The target was an antibiotic biosynthesis monooxygenase from Chitinibacteraceae.

Target sequence (residues cited without a prefix): MTSSTVAKPDIPAATQGAVFRVDQFVVPNAVLPAFMKQVRRIDALLHEMPGCEQNLVLTRAHDADTTRVLTLVQWQSQTAMVVARDFVQQIYAAEGFAPPAFIQQLGVVADFGVFGVA

Starting antibody Fv (heavy chain H: and light chain L:, each numbered sequentially): VH: EVQLVESGGGLVKPGGSLRLSCAASGFTFSDKQMNWVRQAPGKGLEWVGRIWSKLLNYPTDYAAPVKGRFTISRDDSKNTLYLQMNSLKSEDTAVYYCTTELKERGSGTRFVYWGQGTLVTVSS VL: QSVLTQPPSVSGAPGQRVTISCTGSSSNIGGIDSVYWYQQLPGTAPKLIIYGNNKRLSGVPDRFSASKSGPSASLAITGLQAEDEADYYCQSYDYSDGVKTVFGTGTKVTVL

Predicted starting complex, target first:
């Protein structure tokens, strides 16, 4: 669910400071309920963070046996995003939850992205 | 309807202690961060501190002038926010407000709600 | 402790435009890119009128507008009316030492 940052897209910025975290997942339908439980939990946590301007969880069919899940979080700034990441990682550590292992065990293919506004 | 009602203000001598309460209704209290903000007579707004929600396991943040002297807590079963103020100083004299920020899903519209405030006077 | 600097007062005749500046730093307005504005009428609690730098809440007249550039923000009131006489505060988050909230020093708007 959480991961490292990636390169900024090549689009002119319209709003300075704002950062978008956009992650995409291809999820086997058989494990979609388990995956979505964690996605909705983190979405609810991020919703309460002071730097979170908007957050969405979107889905569409990918193929007969998989679903594409897209998560979007608009942050006021990169600093706000980093602060939120640190809080989430502390919660995960206290629970013994390891997102990379969870994703791998479910056979989810993930693409993580940090974007600026063009 | 969101309501926040502070209580517990009064007159106290320097070095004394006082506990303020804020009764909340009209929203899911356990889901929301809660803040204390104060305003000295004739002066501006000054943030005192914050307690985060159950979702984040209740971390707290404090303004420098009160850190170590003030403690914010909450009881989600009673929908109540608290401010314990110890080692009070004359510069702590103010109206104390509790506040919360709600964010509408979808639109991202923010609403900030304030109580009526409770006066704390620290005087010899 | 960080504060956001505002002029202590501004004044204008009815129908005129007044502006209120709010200057912070890279650890707040300059880095956060989300400024709140509050109106406080005498004897009342503050009321949020603008969030997200420039987004008016429902019921706030369109003569209120705001903008942000770097560490500075501005609130403008056009068509100044007697009921606009109040204290105005900007607010931001500040990440210099944990996650804090900082308010501006406040501006009294006087309608002449």
């Amino acid at each position: 669910m959480t991961s490292s940052t990636v390169a900024k897209p090549d689009i002119p910025a319209a709003t300075q400071g704002a950062v978008f975290r956009v992650d995409q997942f291809v999820v086997p339908n058989a494990v979609l309920p388990a995956f979505m439980k964690q996605v909705r939990r983190i979405d609810a946590l991020l919703h309460e963070m002071p730097g979170c301007e908007q957050n969405l969880v979107l889905t569409r069919a990918h193929d007969a046996d998989t679903t594409r899940v897209l998560t979007l979080v608009q942050w006021q700034s990169q600093t706000a995003m980093v602060v939120a990441r640190d809080f989430v990682q502390q919660i995960y550590a206290a629970e013994g939850f390891a997102p990379p292992a969870f994703i791998q065990q479910l056979g989810v293919v993930a693409d993580f992205g940090v974007f600026g506004v063009a | 309807e969101v309501q926040l009602v502070e209580s517990g203000g009064g007159l106290v001598k320097p070095g004394g202690s006082l506990r303020l309460s804020c009764a909340a209704s009209g929203f899911t209290f356990s889901d929301k961060q809660m803040n204390w903000v104060r305003q000295a007579p004739g002066k501006g707004l000054e943030w005192v501190g914050r307690i985060w929600s159950k979702l984040l396991n209740y971390p707290t943040d404090y303004a420098a002038p009160v850190k170590g002297r003030f403690t914010i807590s909450r009881d989600d079963s009673k929908n109540t926010l608290y401010l314990q103020m110890n080692s009070l100083k004359s510069e702590d004299t103010a109206v104390y407000y509790c506040t919360t920020e709600l964010k509408e899903r979808g639109s991202g519209t923010r609403f900030v709600y304030w109580g009526q405030g409770t006066l704390v006077t620290v005087s010899s | 402790q960080s504060v956001l600097t505002q002029p202590p007062s501004v004044s204008g005749a009815p129908g005129q435009r007044v502006t209120i500046s709010c200057t912070g730093s890279s650890s707040n307005i300059g880095g956060i890119d989300s400024v709140y504005w509050y109106q406080q009428l005498p004897g009342t609690a503050p009321k949020l009128i603008i969030y997200g730098n420039n987004k008016r809440l429902s019921g706030v007249p369109d003569r209120f507008s705001a903008s942000k550039s770097g560490p500075s923000a501005s609130l403008a009131i056009t068509g100044l009316q007697a009921e606009d006489e109040a204290d105005y505060y900007c607010q931001s988050y500040d990440y210099s030492d944990g996650v804090k909230t900082v308010f501006g020093t406040g501006t009294k708007v006087t309608v002449l």

All structures were computed, and every gain or loss in binding was a prediction rather than a measurement.

The first variant, L:G31A in CDR-L1, was expected to enhance affinity and became the current lead. Alanine kept the backbone hydrogen bond that glycine had made to Ser77, while H:Lys32 gained packing against Glu48 and H:Leu56 against Phe87. Alanine restricts the backbone more than glycine, so it may have steadied the loop.

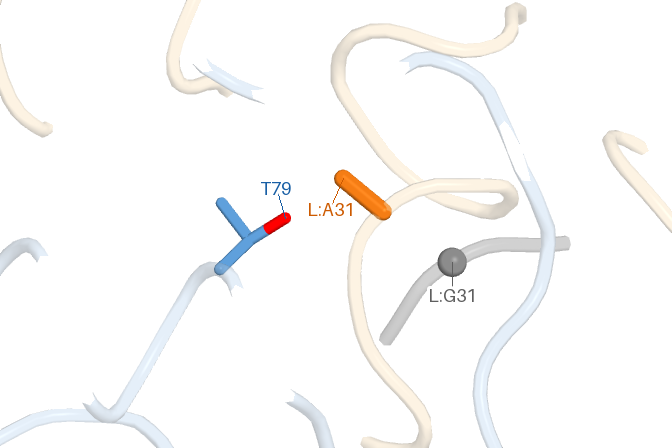
L:G31A is shown near Thr79, with the old side chain in gray, the new one in orange and target residues in blue. Dashes in these pictures mark polar contacts in a single prediction; only those that persist from model to model count as bonds in the text.

With L:Y95L in CDR-L3, predicted affinity decreased. Tyrosine had rested on the helical residues Thr79 and Val83, whereas leucine touched Pro50 and Val83. The heavy chain's contacts also shifted: H:Trp52 traded Pro50 for Met49, H:Leu55 lost Leu45, and H:Lys32 stopped packing on Glu48. The cost may have come from this wider rearrangement.

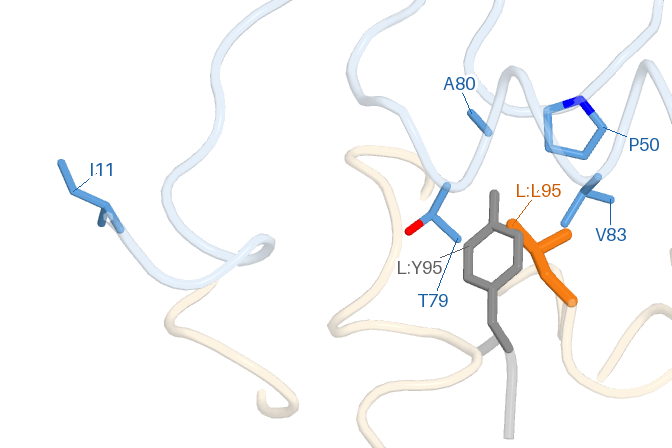
L:Y95L is shown with Pro50, Thr79, Ala80 and Val83.

L:I32V in CDR-L1 was expected to hurt binding. Isoleucine had lain against Gly51, and the shorter valine met Gln76 instead. The hydrogen bond from L:Ser34 to Gln76 and the salt bridge from L:Lys55 to Glu53 both disappeared, suggesting that isoleucine helped position the surrounding light chain.

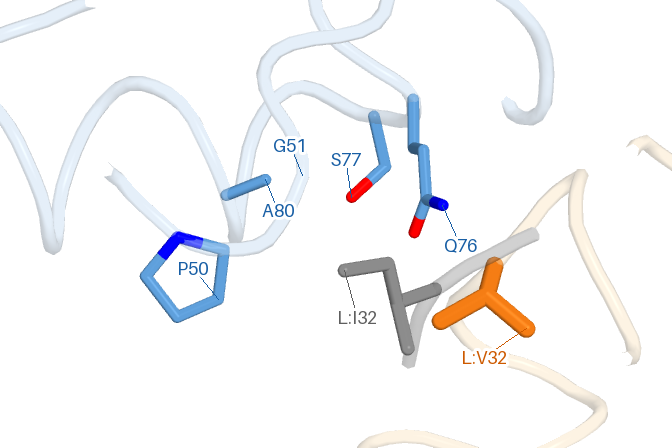
L:I32V is shown with Pro50, Gly51, Gln76, Ser77 and Ala80.

For H:L55Y/H:K103S, the predicted effect was strongly negative, and the complex could not be modelled reliably. In the current lead, H:Leu55 of CDR-H2 covered Ala44 and Leu45. H:Lys103 of CDR-H3 packed on His47, hydrogen-bonded to it through its own backbone, and bonded to the backbones of His47 and Cys52. Serine is probably too short to reproduce that network, although the tyrosine may also have contributed.

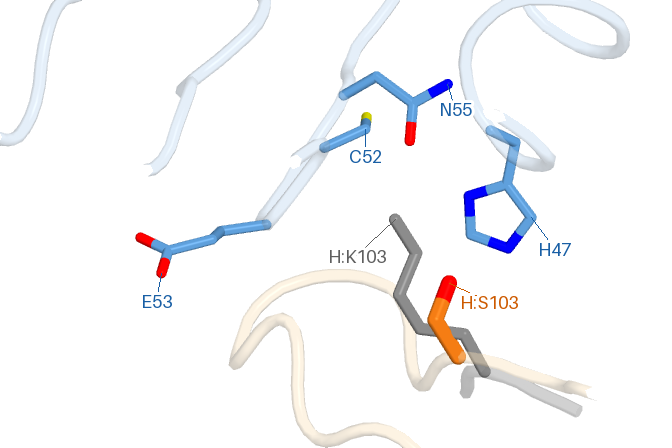
H:K103S is shown with His47, Cys52, Glu53 and Asn55.

H:K103R/H:R105P, both in CDR-H3, was expected to reduce affinity sharply and left the binding mode uncertain. Arginine retained the charge at H:103 but presented a broader tip than lysine. Proline removed the side chain that had formed a salt bridge with Asp43 and packed on His47, and it would also constrain the loop. Either substitution could have been responsible.

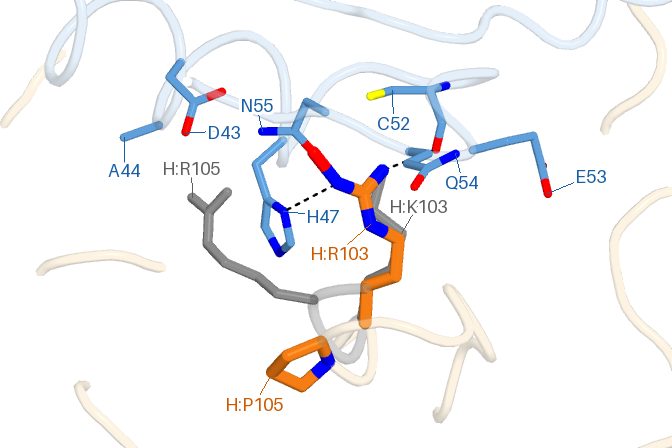
H:K103R/H:R105P is shown with Asp43, Ala44, His47, Cys52 and Glu53.

L:I32L/L:L57P was predicted to be harmful. Leucine at L:32 contacted Ala80 in place of Gly51, while L:57 in CDR-L2 made no persistent target contact as either residue. As with valine, a close relative of isoleucine sat differently, hinting that shape mattered here. An indirect effect of the proline remained possible.

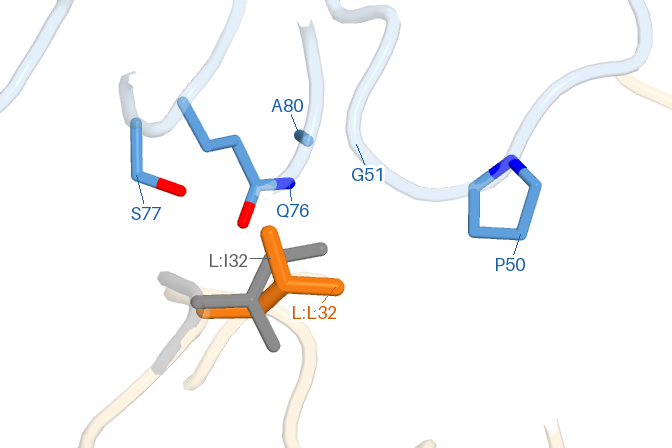
L:I32L is shown with Pro50, Gly51, Gln76, Ser77 and Ala80.

The predicted effect of H:L55N was negative. Asparagine still touched Leu45 but lost Ala44, and new packing by L:Ile32 on Gln76 and L:Val99 on Val83 did not make up the difference. A polar amide was probably a poor partner for this nonpolar stretch of helix.

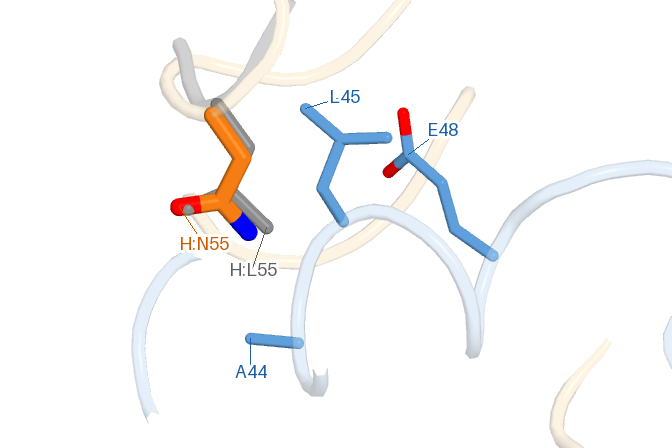
H:L55N is shown with Ala44, Leu45 and Glu48.

H:D31N/L:Y93Q was expected to reduce affinity. Position H:31 in CDR-H1 only grazed Glu48 with either side chain. In CDR-L3, L:Tyr93 had packed against Pro50, which glutamine scarcely reached, although L:Val99 gained contact there. Aromatic faces stack well on proline rings, making the loss of tyrosine the likelier cause, though the pair did not isolate it.

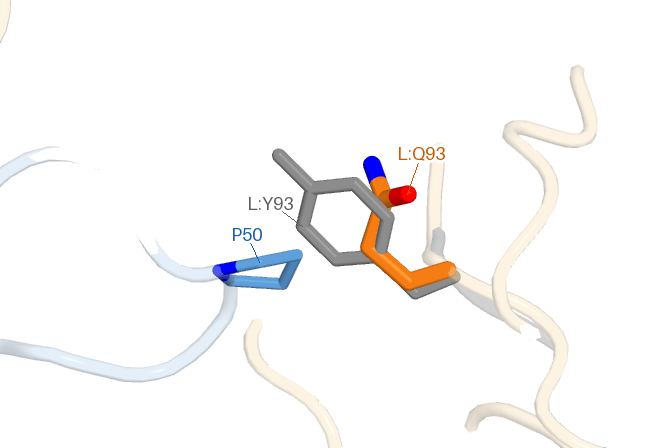
L:Y93Q is shown with Pro50.

Predicted affinity decreased with H:R105H/H:G106T. Histidine preserved the packing on His47 but gave up the salt bridge to Asp43. Threonine gained a backbone hydrogen bond to Gln54, while L:Ser34 lost its bond to Gln76. The new bond may have been a poor exchange for the ion pair.

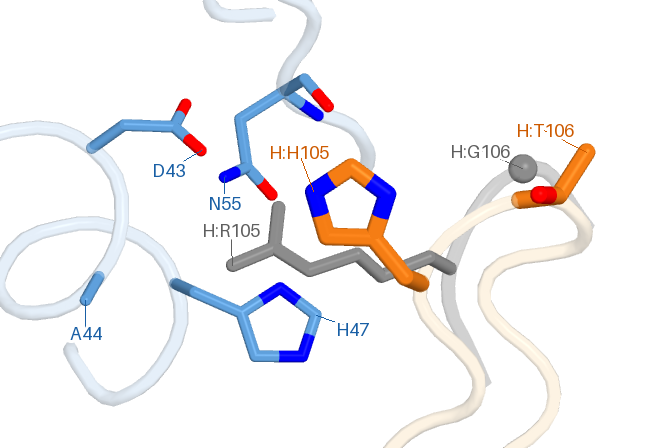
H:R105H/H:G106T is shown with Asp43, Ala44, His47 and Asn55.

H:L56I/L:Y95L was expected to help, and this variant became the current lead. Isoleucine at H:56 in CDR-H2 kept Leu45 and Phe87 and also reached Ile91, while leucine at L:95 held Val83 but not Thr79. H:Gln33 took over Glu48 from H:Lys32, replacing a salt bridge with a backbone hydrogen bond and packing, and H:Trp52 moved from Pro50 to Leu45. Because L:Y95L alone had been predicted to hurt, the gain presumably came from the isoleucine's fit among these hydrophobic residues, or from the two substitutions acting together.

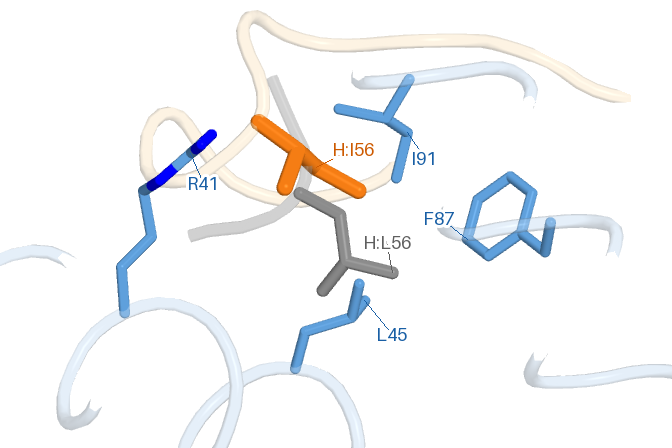
H:L56I is shown with Arg41, Leu45, Phe87 and Ile91, with the old binder superimposed on the new pose.

H:R105K/L:D33I was predicted to be harmful. Despite its positive charge, lysine held neither Asp43 nor His47, perhaps because it lacks arginine's reach and flat guanidinium group. In CDR-L1, isoleucine packed on Ala80, but the backbone hydrogen bond from L:33 to Gln76 vanished. L:Ala31 also lost its bond to Ser77, and L:Ile32 lost contact with Pro50. With both loops disturbed, neither substitution could be singled out.

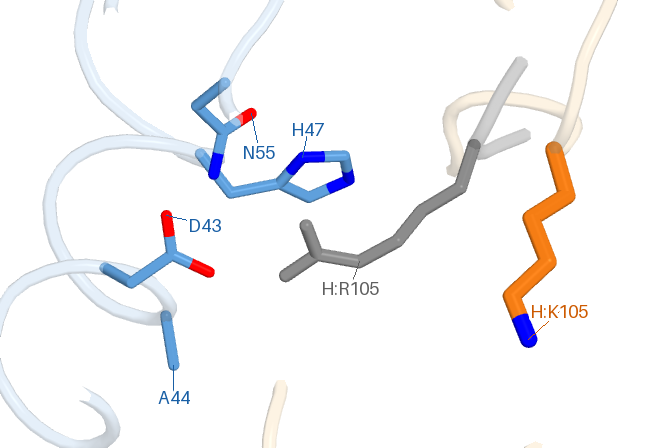
H:R105K is shown with Asp43, Ala44, His47 and Asn55.

With H:L55F/H:I56V, predicted affinity increased, and the pair was carried into the current lead. Phenylalanine kept the backbone hydrogen bond to Arg41 that leucine had been making and added packing against Arg41 and Ala44. The smaller valine retained Leu45 and Ile91, while H:Pro59 picked up Phe87. L:Ser34 lost its hydrogen bond to Gln76. A larger ring beside a smaller neighbour may have fitted the helical surface better, but neither substitution was tested alone.

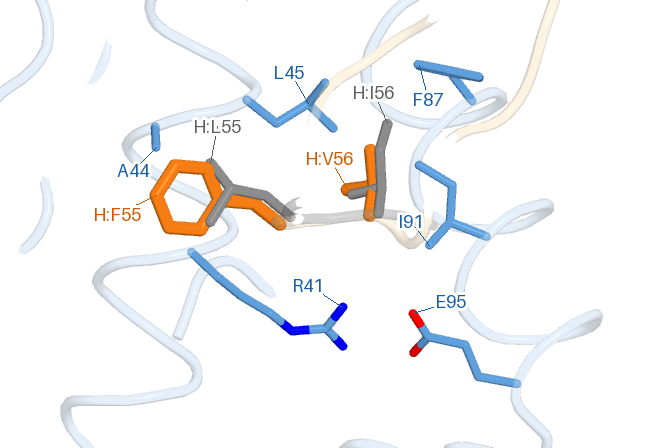
H:L55F/H:I56V is shown with Arg41, Ala44, Leu45, Phe87 and Ile91.

L:D33S/L:S34A was expected to hurt binding. Serine preserved the backbone hydrogen bond to Gln76, and L:34 remained at the margin of the interface. Elsewhere, L:Leu95 lost a contact it had gained with Thr79, and H:Arg110 gained a bond to the Cys52 backbone. These small shifts did not clearly explain the result.

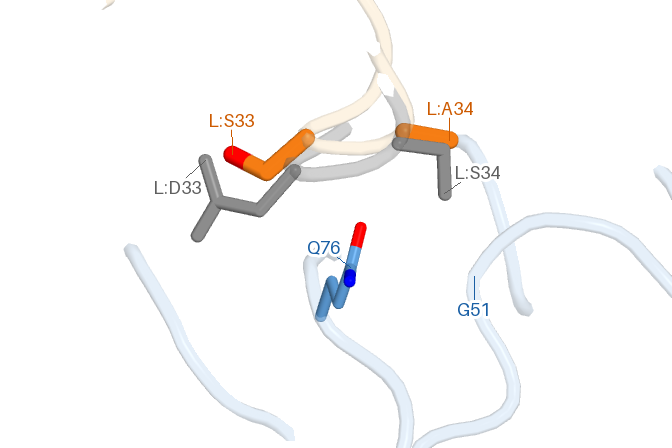
L:D33S/L:S34A is shown with Gly51 and Gln76.

H:Q33Y/H:K103Q was expected to reduce affinity greatly, and no dependable model of the complex emerged. H:Gln33 had packed on Glu48 and formed hydrogen bonds with it, where a bulky tyrosine might not fit. Glutamine at H:103 lacked lysine's charged amine, which is well suited to backbone carbonyls such as those of His47 and Cys52. Serine, arginine and glutamine at H:103 had thus each accompanied a large predicted loss, though always with a second substitution.

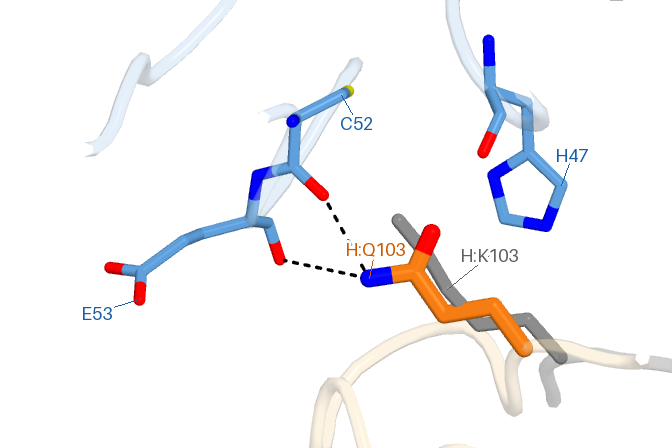
H:K103Q is shown with His47, Cys52 and Glu53.

For L:Y93L, the predicted effect was strongly negative, with no trustworthy binding arrangement. This substitution alone removed the tyrosine that lay against Pro50. Taken with the earlier glutamine variant, it suggested that the position needed tyrosine's flat ring or its bulk, and that hydrophobicity was not enough.

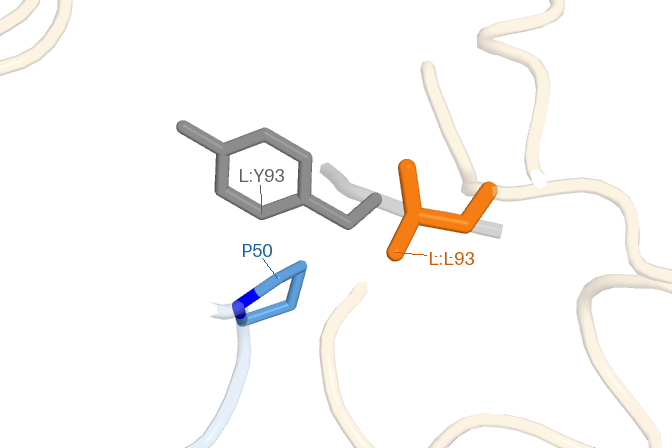
L:Y93L is shown with Pro50.

The best design overall carried H:L55F/H:L56V/L:G31A/L:Y95L. Its predicted affinity was far higher than that of the starting antibody, and its interface was modelled with confidence.

Final sequence: VH: EVQLVESGGGLVKPGGSLRLSCAASGFTFSDKQMNWVRQAPGKGLEWVGRIWSKFVNYPTDYAAPVKGRFTISRDDSKNTLYLQMNSLKSEDTAVYYCTTELKERGSGTRFVYWGQGTLVTVSS VL: QSVLTQPPSVSGAPGQRVTISCTGSSSNIGAIDSVYWYQQLPGTAPKLIIYGNNKRLSGVPDRFSASKSGPSASLAITGLQAEDEADYYCQSYDLSDGVKTVFGTGTKVTVL

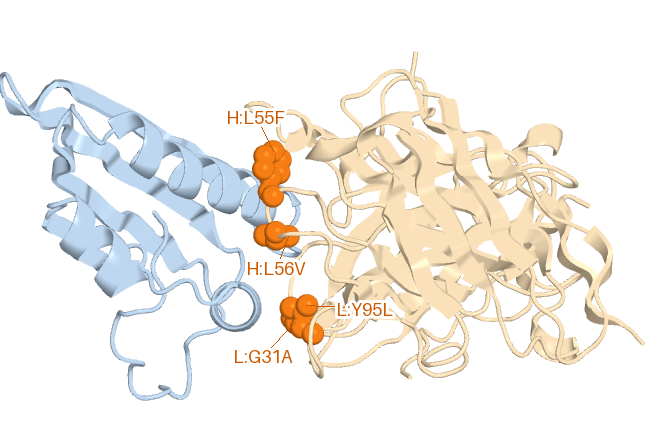
The final complex is shown with the target in pale blue, the binder in pale orange and side chains that differ from the start as orange spheres.

Against this target, the predictions favored a polar grip around His47 flanked by closely fitted hydrophobic contacts. The grip came from H:Lys103 at His47 and Cys52, H:Arg105 at Asp43 and His47, and H:Gln33 at Glu48. Variants replacing these residues all fared worse, even when the charge was conserved, although each contained more than one substitution.

On the helical surface formed by Arg41, Ala44, Leu45, Phe87 and Ile91, the predictions favored phenylalanine at H:55 paired with a β-branched residue at H:56, supported by H:Trp52 and H:Pro59. In the light chain, they favored tyrosine at L:93 against Pro50, isoleucine at L:32 against Pro50 and Gly51, and L:Ala31 and L:Asp33 making backbone hydrogen bonds to Ser77 and Gln76. Leucine at L:95, over Thr79 and Val83, was favored only alongside the CDR-H2 changes. The predictions argued against a small polar residue at H:55, replacing the ring at L:93, reshaping L:Ile32, or disturbing the two basic residues that gripped His47.